Interviewer: The target is a MmcQ/YjbR family DNA-binding protein from Pseudomonadota.

Target sequence: MSIVDDIKDRANQYADVEQGQSCSQTSFKTNKKAFLFIGEQGGRHKAMFKLSASKAEAIELAKAEPKNYQAGSGAWVTARFSDEEPMPTKRWQIWLEESYSLSAKK

Starting minibinder: QSRLARLLEAYARARTSRERRRLADQIIMLYYSNGPPLEEEIRRGLRRASGIARREFVQRYREVAAIMGDEKPANFN

Predicted structure:
Amino acid sequence: MSIVDDIKDRANQYADVEQGQSCSQTSFKTNKKAFLFIGEQGGRHKAMFKLSASKAEAIELAKAEPKNYQAGSGAWVTARFSDEEPMPTKRWQIWLEESYSLSAKK
Amino acid sequence: QSRLARLLEAYARARTSRERRRLADQIIMLYYSNGPPLEEEIRRGLRRASGIARREFVQRYREVAAIMGDEKPANFN
């Protein structure tokens, strides 16, 4: 059982979710808008989340752990991790919920 | 040479729309990871591509921006 499987399973439990391929990655959409991209890069998993309230946390993580987190001025944040060094469970659960909620609105 | 510079160079040299789309997706996702600081570099790289390639990039960017829910998309024309 891998962290990527856990994230994908959770994403599929939200309402009105379409899983597919977008931008050469696995994408999860609701209301025709993406709320999660999952891919592989450099031997690690890569996930992108759309954030608002959690963006400040992501900015600080990008400073503290630049190999693991990348955040710019936009809403999207990238996490890079592995099964050996995963994202904390609470963090990806909160980020995924926030990202889904942003895309499910309007 | 940065990853973005390599992608833009490859984009300008790509011979097929399929390869340009693959490269465009990578450039656009990198832009969403880093945001406005990359905007001018992308614009400069696109000026080195053919007019057809540039129009293909702009169309793909519009498609991806809608998927990303971007309310203030960059202008890469």

Designer: All structures and outcomes here come from computed predictions, not measurements.

Interviewer: I'm tempted to drop the binder mutation Q1M. Would I miss a better binder?

Designer: No, predicted binding is about the same. Neither glutamine nor methionine at this loop position makes steady contact with the target. The starting design remains our template, the best so far.

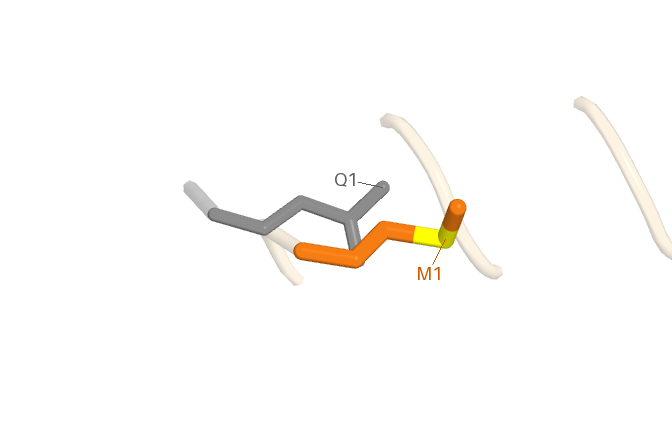
Q1M, with the old side chain gray and the new one orange; target residues, blue in close-ups, are too distant to appear. Each close-up shows one of several predicted models, with close polar atoms joined by dashes; a bond that most other predictions lack is treated as absent in the text.

Interviewer: Is P36D predicted to be the better binder?

Designer: Yes, predicted better. Pro36, in the binder's third helix, rests against target Ser73. Aspartate packs against both Gly72 and Ser73 and hydrogen-bonds to the serine's side chain and backbone, which proline cannot do. The backbone of binder Gly69 also gains a hydrogen bond to target Lys50. Asp36 joins the template.

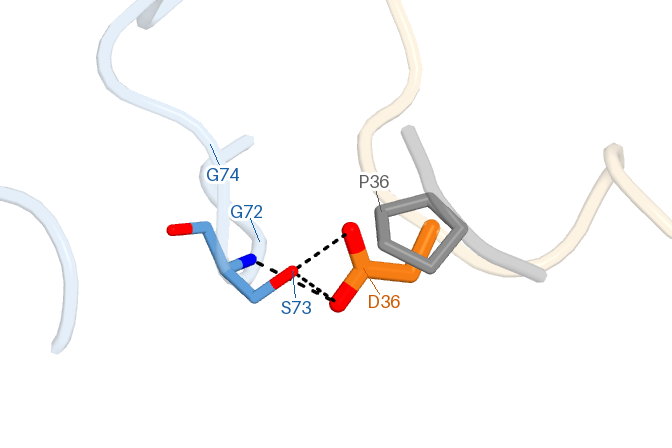
P36D beside target Gly72, Ser73 and Gly74, with the old binder laid onto the new pose.

Interviewer: What is the expected effect of Y32D with I67Y?

Designer: Much weaker predicted binding, with no reliable placement on the target. In the template, Tyr32 grazes target Met48 and Trp76, and Ile67 forms a backbone-to-backbone hydrogen bond with target Ala34. Either the new charge or the added bulk could be responsible.

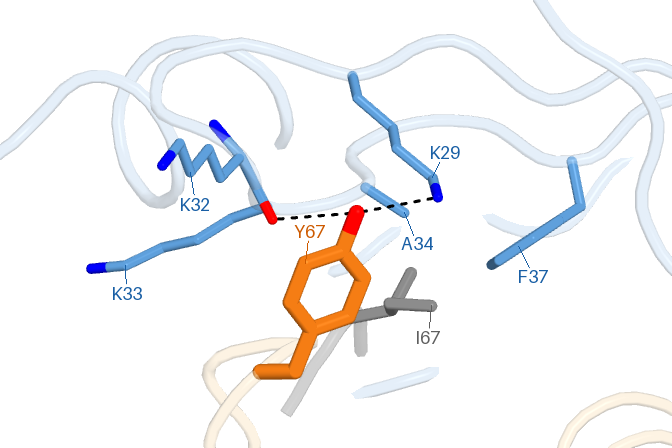
I67Y near target Lys29, Lys32, Lys33, Ala34 and Phe37.

Interviewer: Would skipping M68I cost me a better binder?

Designer: No, predicted binding falls sharply, and the pose becomes uncertain. Met68, in the binder's fourth helix, lies against target Phe37 and Trp76, with a backbone hydrogen bond to the latter. Isoleucine, shorter and branched near the backbone, probably cannot follow those rings as flexible methionine does.

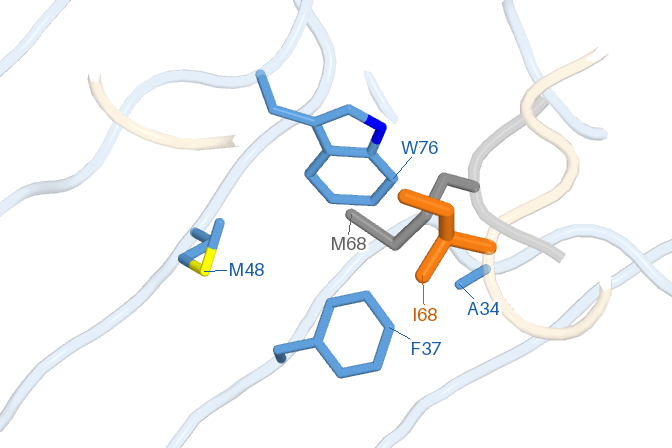
M68I near target Ala34, Phe37, Met48 and Trp76.

Interviewer: Is G69E predicted to bind better?

Designer: No, far worse. The binder's loop glycine has a backbone hydrogen bond to target Lys50. Glutamate instead forms salt bridges with target Lys33 and Lys50, while binder Asp36 loses its packing on target Gly72. Those attractive charge pairs may come at the cost of a loop shape that needs glycine.

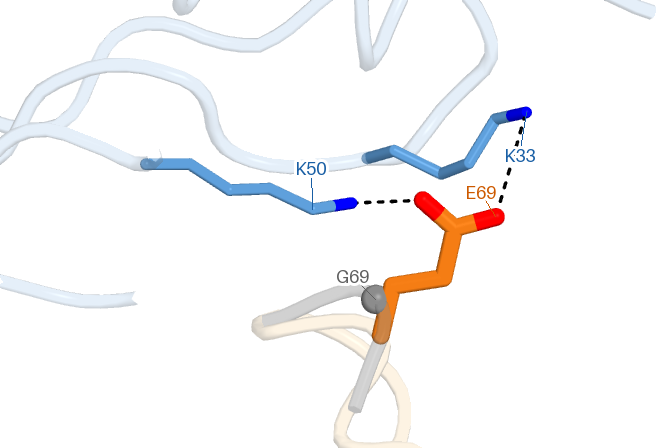
G69E with target Lys33 and Lys50.

Interviewer: What should I expect from N34F?

Designer: Weaker predicted binding. The template's Asn34, in the second helix, hydrogen-bonds to target Arg80; phenylalanine cannot, and leans on target Gln70 instead. Binder Ser33 also loses its contacts with target Met48 and Thr78, and Asp36 its packing on Gly72, suggesting that the ring unsettles its neighbors.

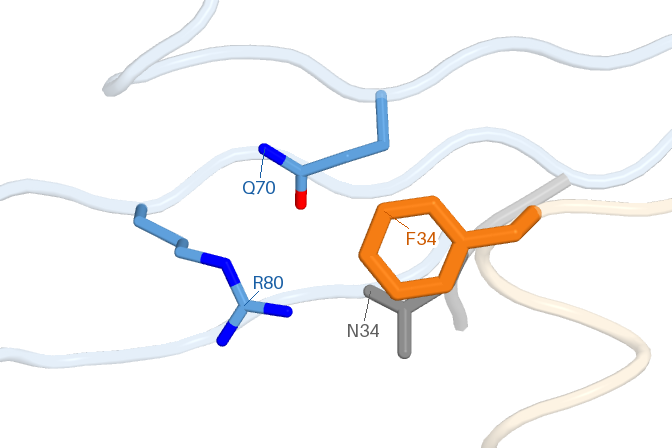
N34F with target Gln70 and Arg80.

Interviewer: Suppose I leave out Q26Y with S33A. Am I missing anything?

Designer: Yes, the pair is predicted to bind better. In the binder's second helix, Gln26 has no lasting contact, whereas tyrosine packs against target Cys23 and hydrogen-bonds to Ser24. Binder Ala33 gives up serine's hydrogen bond to target Lys46 but keeps the packing on Met48 and the backbone bond to Thr78. Although binder Gly69 loses its bond to target Lys50, both mutations enter the template.

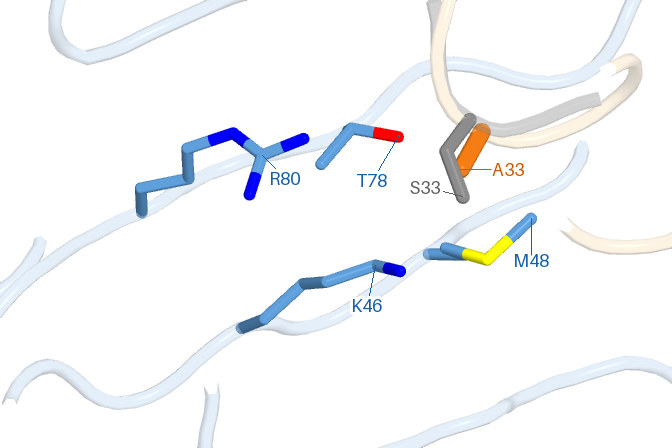
S33A among target Lys46, Met48, Thr78 and Arg80.

Interviewer: Is the reversal, A33S, predicted to be better?

Designer: No, comparable. Serine regains the hydrogen bond to target Lys46 and keeps the Met48 and Thr78 contacts. That bond apparently adds little, which points to Tyr26 as the source of the previous step's gain. The template keeps alanine.

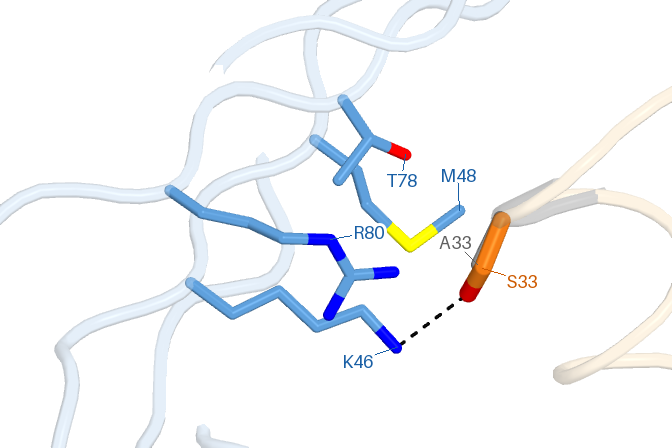
A33S among target Lys46, Met48, Thr78 and Arg80.

Interviewer: Briefly, what is Y26R expected to do?

Designer: Diminish predicted binding greatly. Tyrosine's contacts with target Cys23 and Ser24 vanish, and arginine finds no steady replacement. A flexible, charged chain seems a poor substitute for a flat ring against this loop.

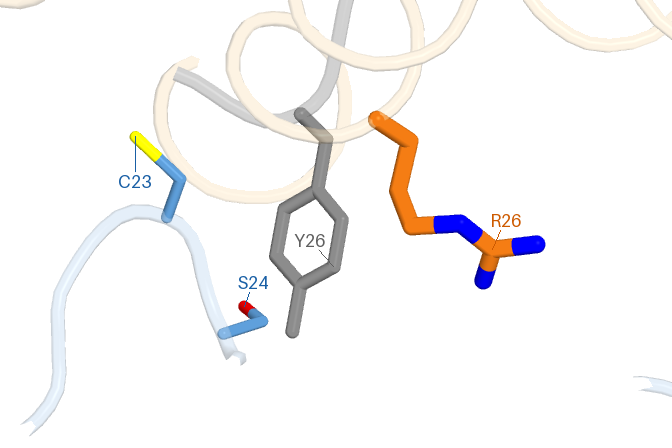
Y26R beside target Cys23 and Ser24.

Interviewer: Would I lose a better binder by dropping Y26W with M68I?

Designer: No, predicted binding is far worse, with no dependable pose. The template's contacts at stake are Tyr26 with target Cys23 and Ser24, and Met68 with target Phe37 and Trp76. M68I is already damaging alone, so this step says little about tryptophan.

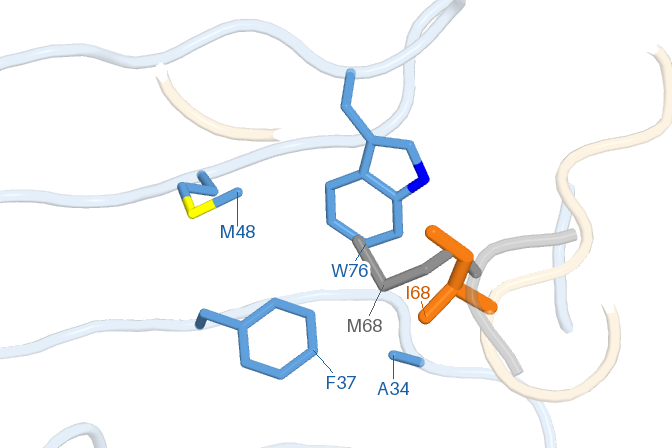
M68I near target Ala34, Phe37, Met48 and Trp76, with the variant laid onto the earlier pose.

Interviewer: Does Y32F come out ahead in the predictions?

Designer: No, it is predicted worse. Either ring at this second-helix position only brushes target Met48 and Trp76, so the contacts don't explain why losing the hydroxyl matters.

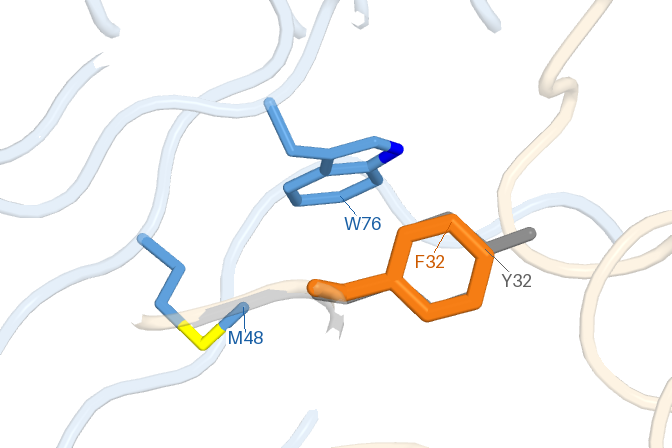
Y32F beside target Met48 and Trp76.

Interviewer: What is the expected effect of D36N with M68L?

Designer: A large drop in predicted binding, and no trustworthy pose. Asparagine removes the binder's charge beside target Gly72 and Ser73, while leucine puts a shorter, branched chain where methionine meets target Phe37 and Trp76. I can't separate their effects.

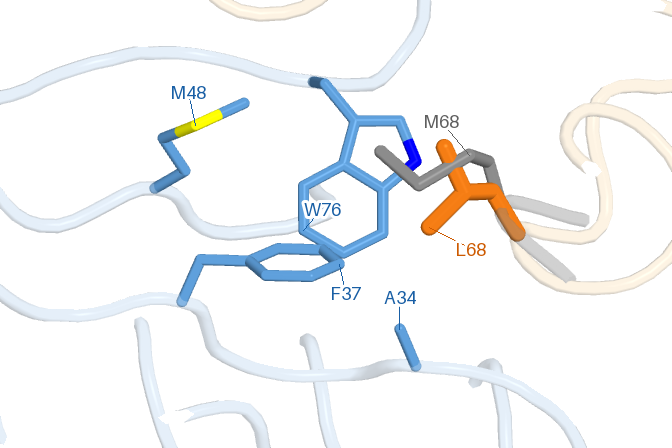
M68L near target Ala34, Phe37, Met48 and Trp76, with the variant laid onto the earlier pose.

Interviewer: I'm inclined to omit Y26L with D36E. Would that be a loss?

Designer: No, predicted binding declines steeply. Binder Leu26 loses tyrosine's hold on target Cys23 and Ser24, though binder Asp25 now touches Cys23. Glu36 keeps a hydrogen bond to target Ser73 but loses the bond to its backbone and the packing on that loop. Both sites lose contacts, so either could contribute.

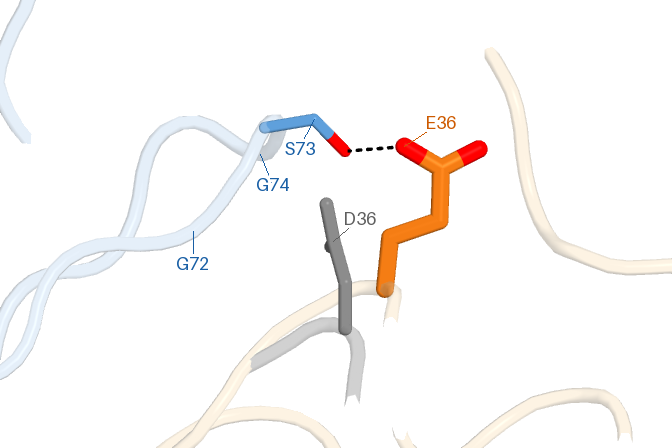
D36E beside target Gly72, Ser73 and Gly74.

Interviewer: Is Y26W alone predicted to be the better binder?

Designer: Yes, predicted better. Tryptophan gives up tyrosine's hydrogen bond to target Ser24 but packs against both Cys23 and Ser24. Covering this loop with a broader ring seems worth more than that bond. Trp26 goes into the template.

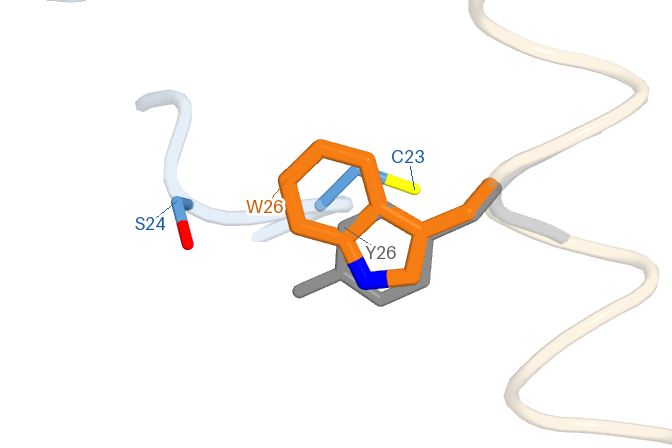
Y26W beside target Cys23 and Ser24.

Interviewer: And the expected effect of M29N?

Designer: Far weaker predicted binding, without a credible pose. Met29 reaches from the binder's second helix to target Cys23, Phe37 and Met48. Asparagine is probably too short and too polar for that hydrophobic patch.

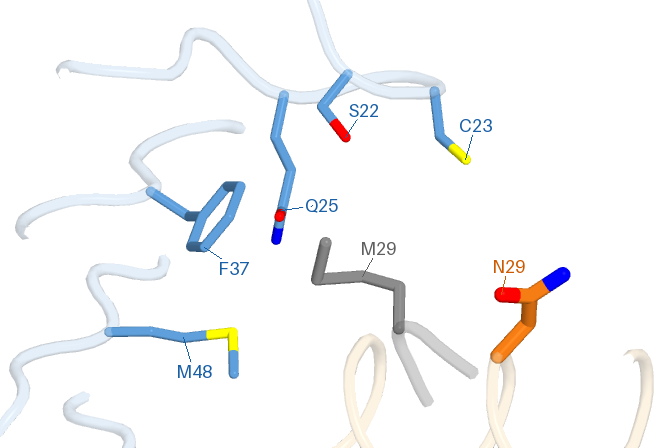
M29N among target Ser22, Cys23, Gln25, Phe37 and Met48.

Interviewer: If I set G69F aside, do I miss a better binder?

Designer: No, predicted binding is much poorer. Binder Gly69 only grazes target Lys50, while phenylalanine packs against target Phe37, Met48 and Trp76 and takes over Met68's backbone bond to Trp76. Binder Met68 now touches target Ser22, and binder Asp70 forms a salt bridge with target Lys33. But binder Ile67 loses its packing on target Lys29 and its backbone bond to Ala34. The segment appears to slip out of register, which the new contacts don't repay.

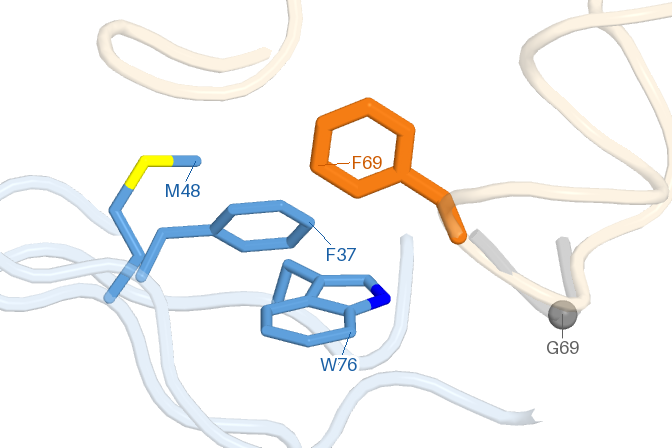
G69F with target Phe37, Met48 and Trp76, with the old binder laid onto the new pose.

Interviewer: Is Y32E predicted to improve on the template?

Designer: No, it is predicted far worse, and no clear pose emerges. In this template, Tyr32 packs against target Trp76. Glutamate removes the ring and probably brings an unwelcome charge to a hydrophobic surface.

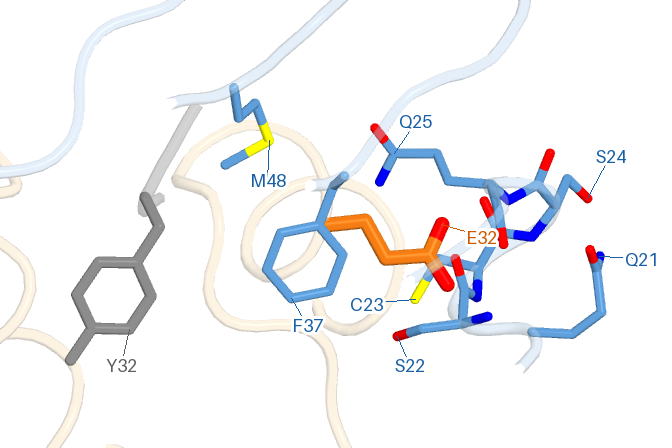
Y32E with target Gln21 through Gln25, Phe37 and Met48, with the variant laid onto the earlier pose.

Interviewer: What is W26V expected to do?

Designer: Weaken predicted binding greatly. Tryptophan covers target Cys23 and Ser24, whereas valine scarcely reaches Cys23. Being hydrophobic seems insufficient here without a ring's reach and breadth.

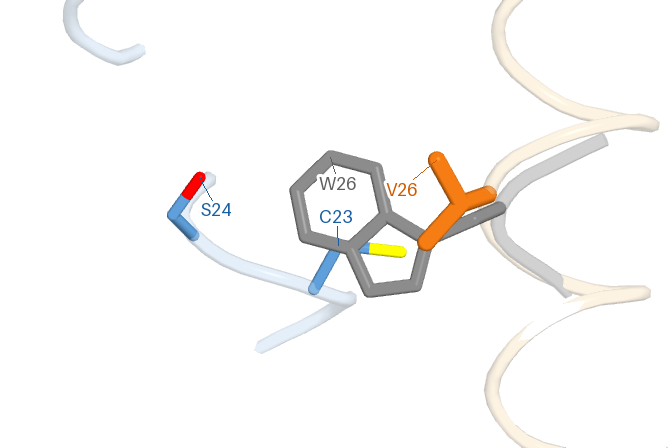
W26V beside target Cys23 and Ser24.

Interviewer: Which design is best overall?

Designer: The template carrying Q26W, S33A and P36D. It is predicted to bind far better than the start, with a confidently modelled interface.

Final sequence: QSRLARLLEAYARARTSRERRRLADWIIMLYYANGDPLEEEIRRGLRRASGIARREFVQRYREVAAIMGDEKPANFN

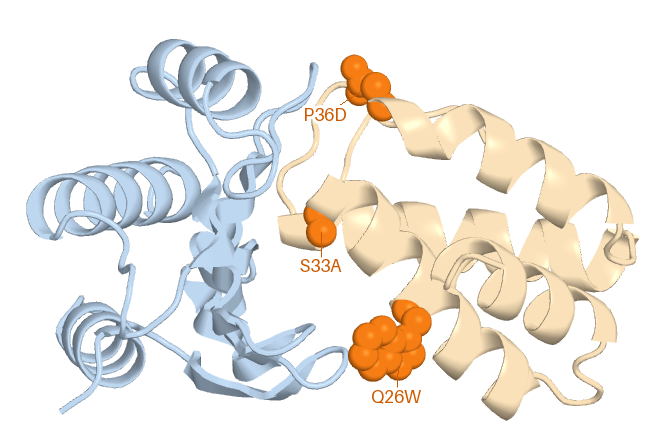
The final complex, target pale blue and binder pale orange, with side chains that differ from the start as orange spheres.

Interviewer: So what does this target want from a binder?

Designer: The predictions favor a hydrophobic center on the target's strands: binder Met29 against Phe37 and Met48, Met68 against Phe37 and Trp76, and Tyr32 against Trp76. At the target's loops, they favor a large aromatic at binder position 26, preferably tryptophan, over Cys23 and Ser24, and aspartate at 36, hydrogen-bonded to Ser73.

They also favor alanine or serine at binder position 33, Asn34 paired with target Arg80, and an undisturbed backbone bond from binder Ile67 to target Ala34. They disfavor shortening either methionine as tried here, arginine or valine at 26, phenylalanine or glutamate at 32, and phenylalanine at 34. Binder position 69 is predicted to do best as glycine, even though the larger residues tried there make new contacts.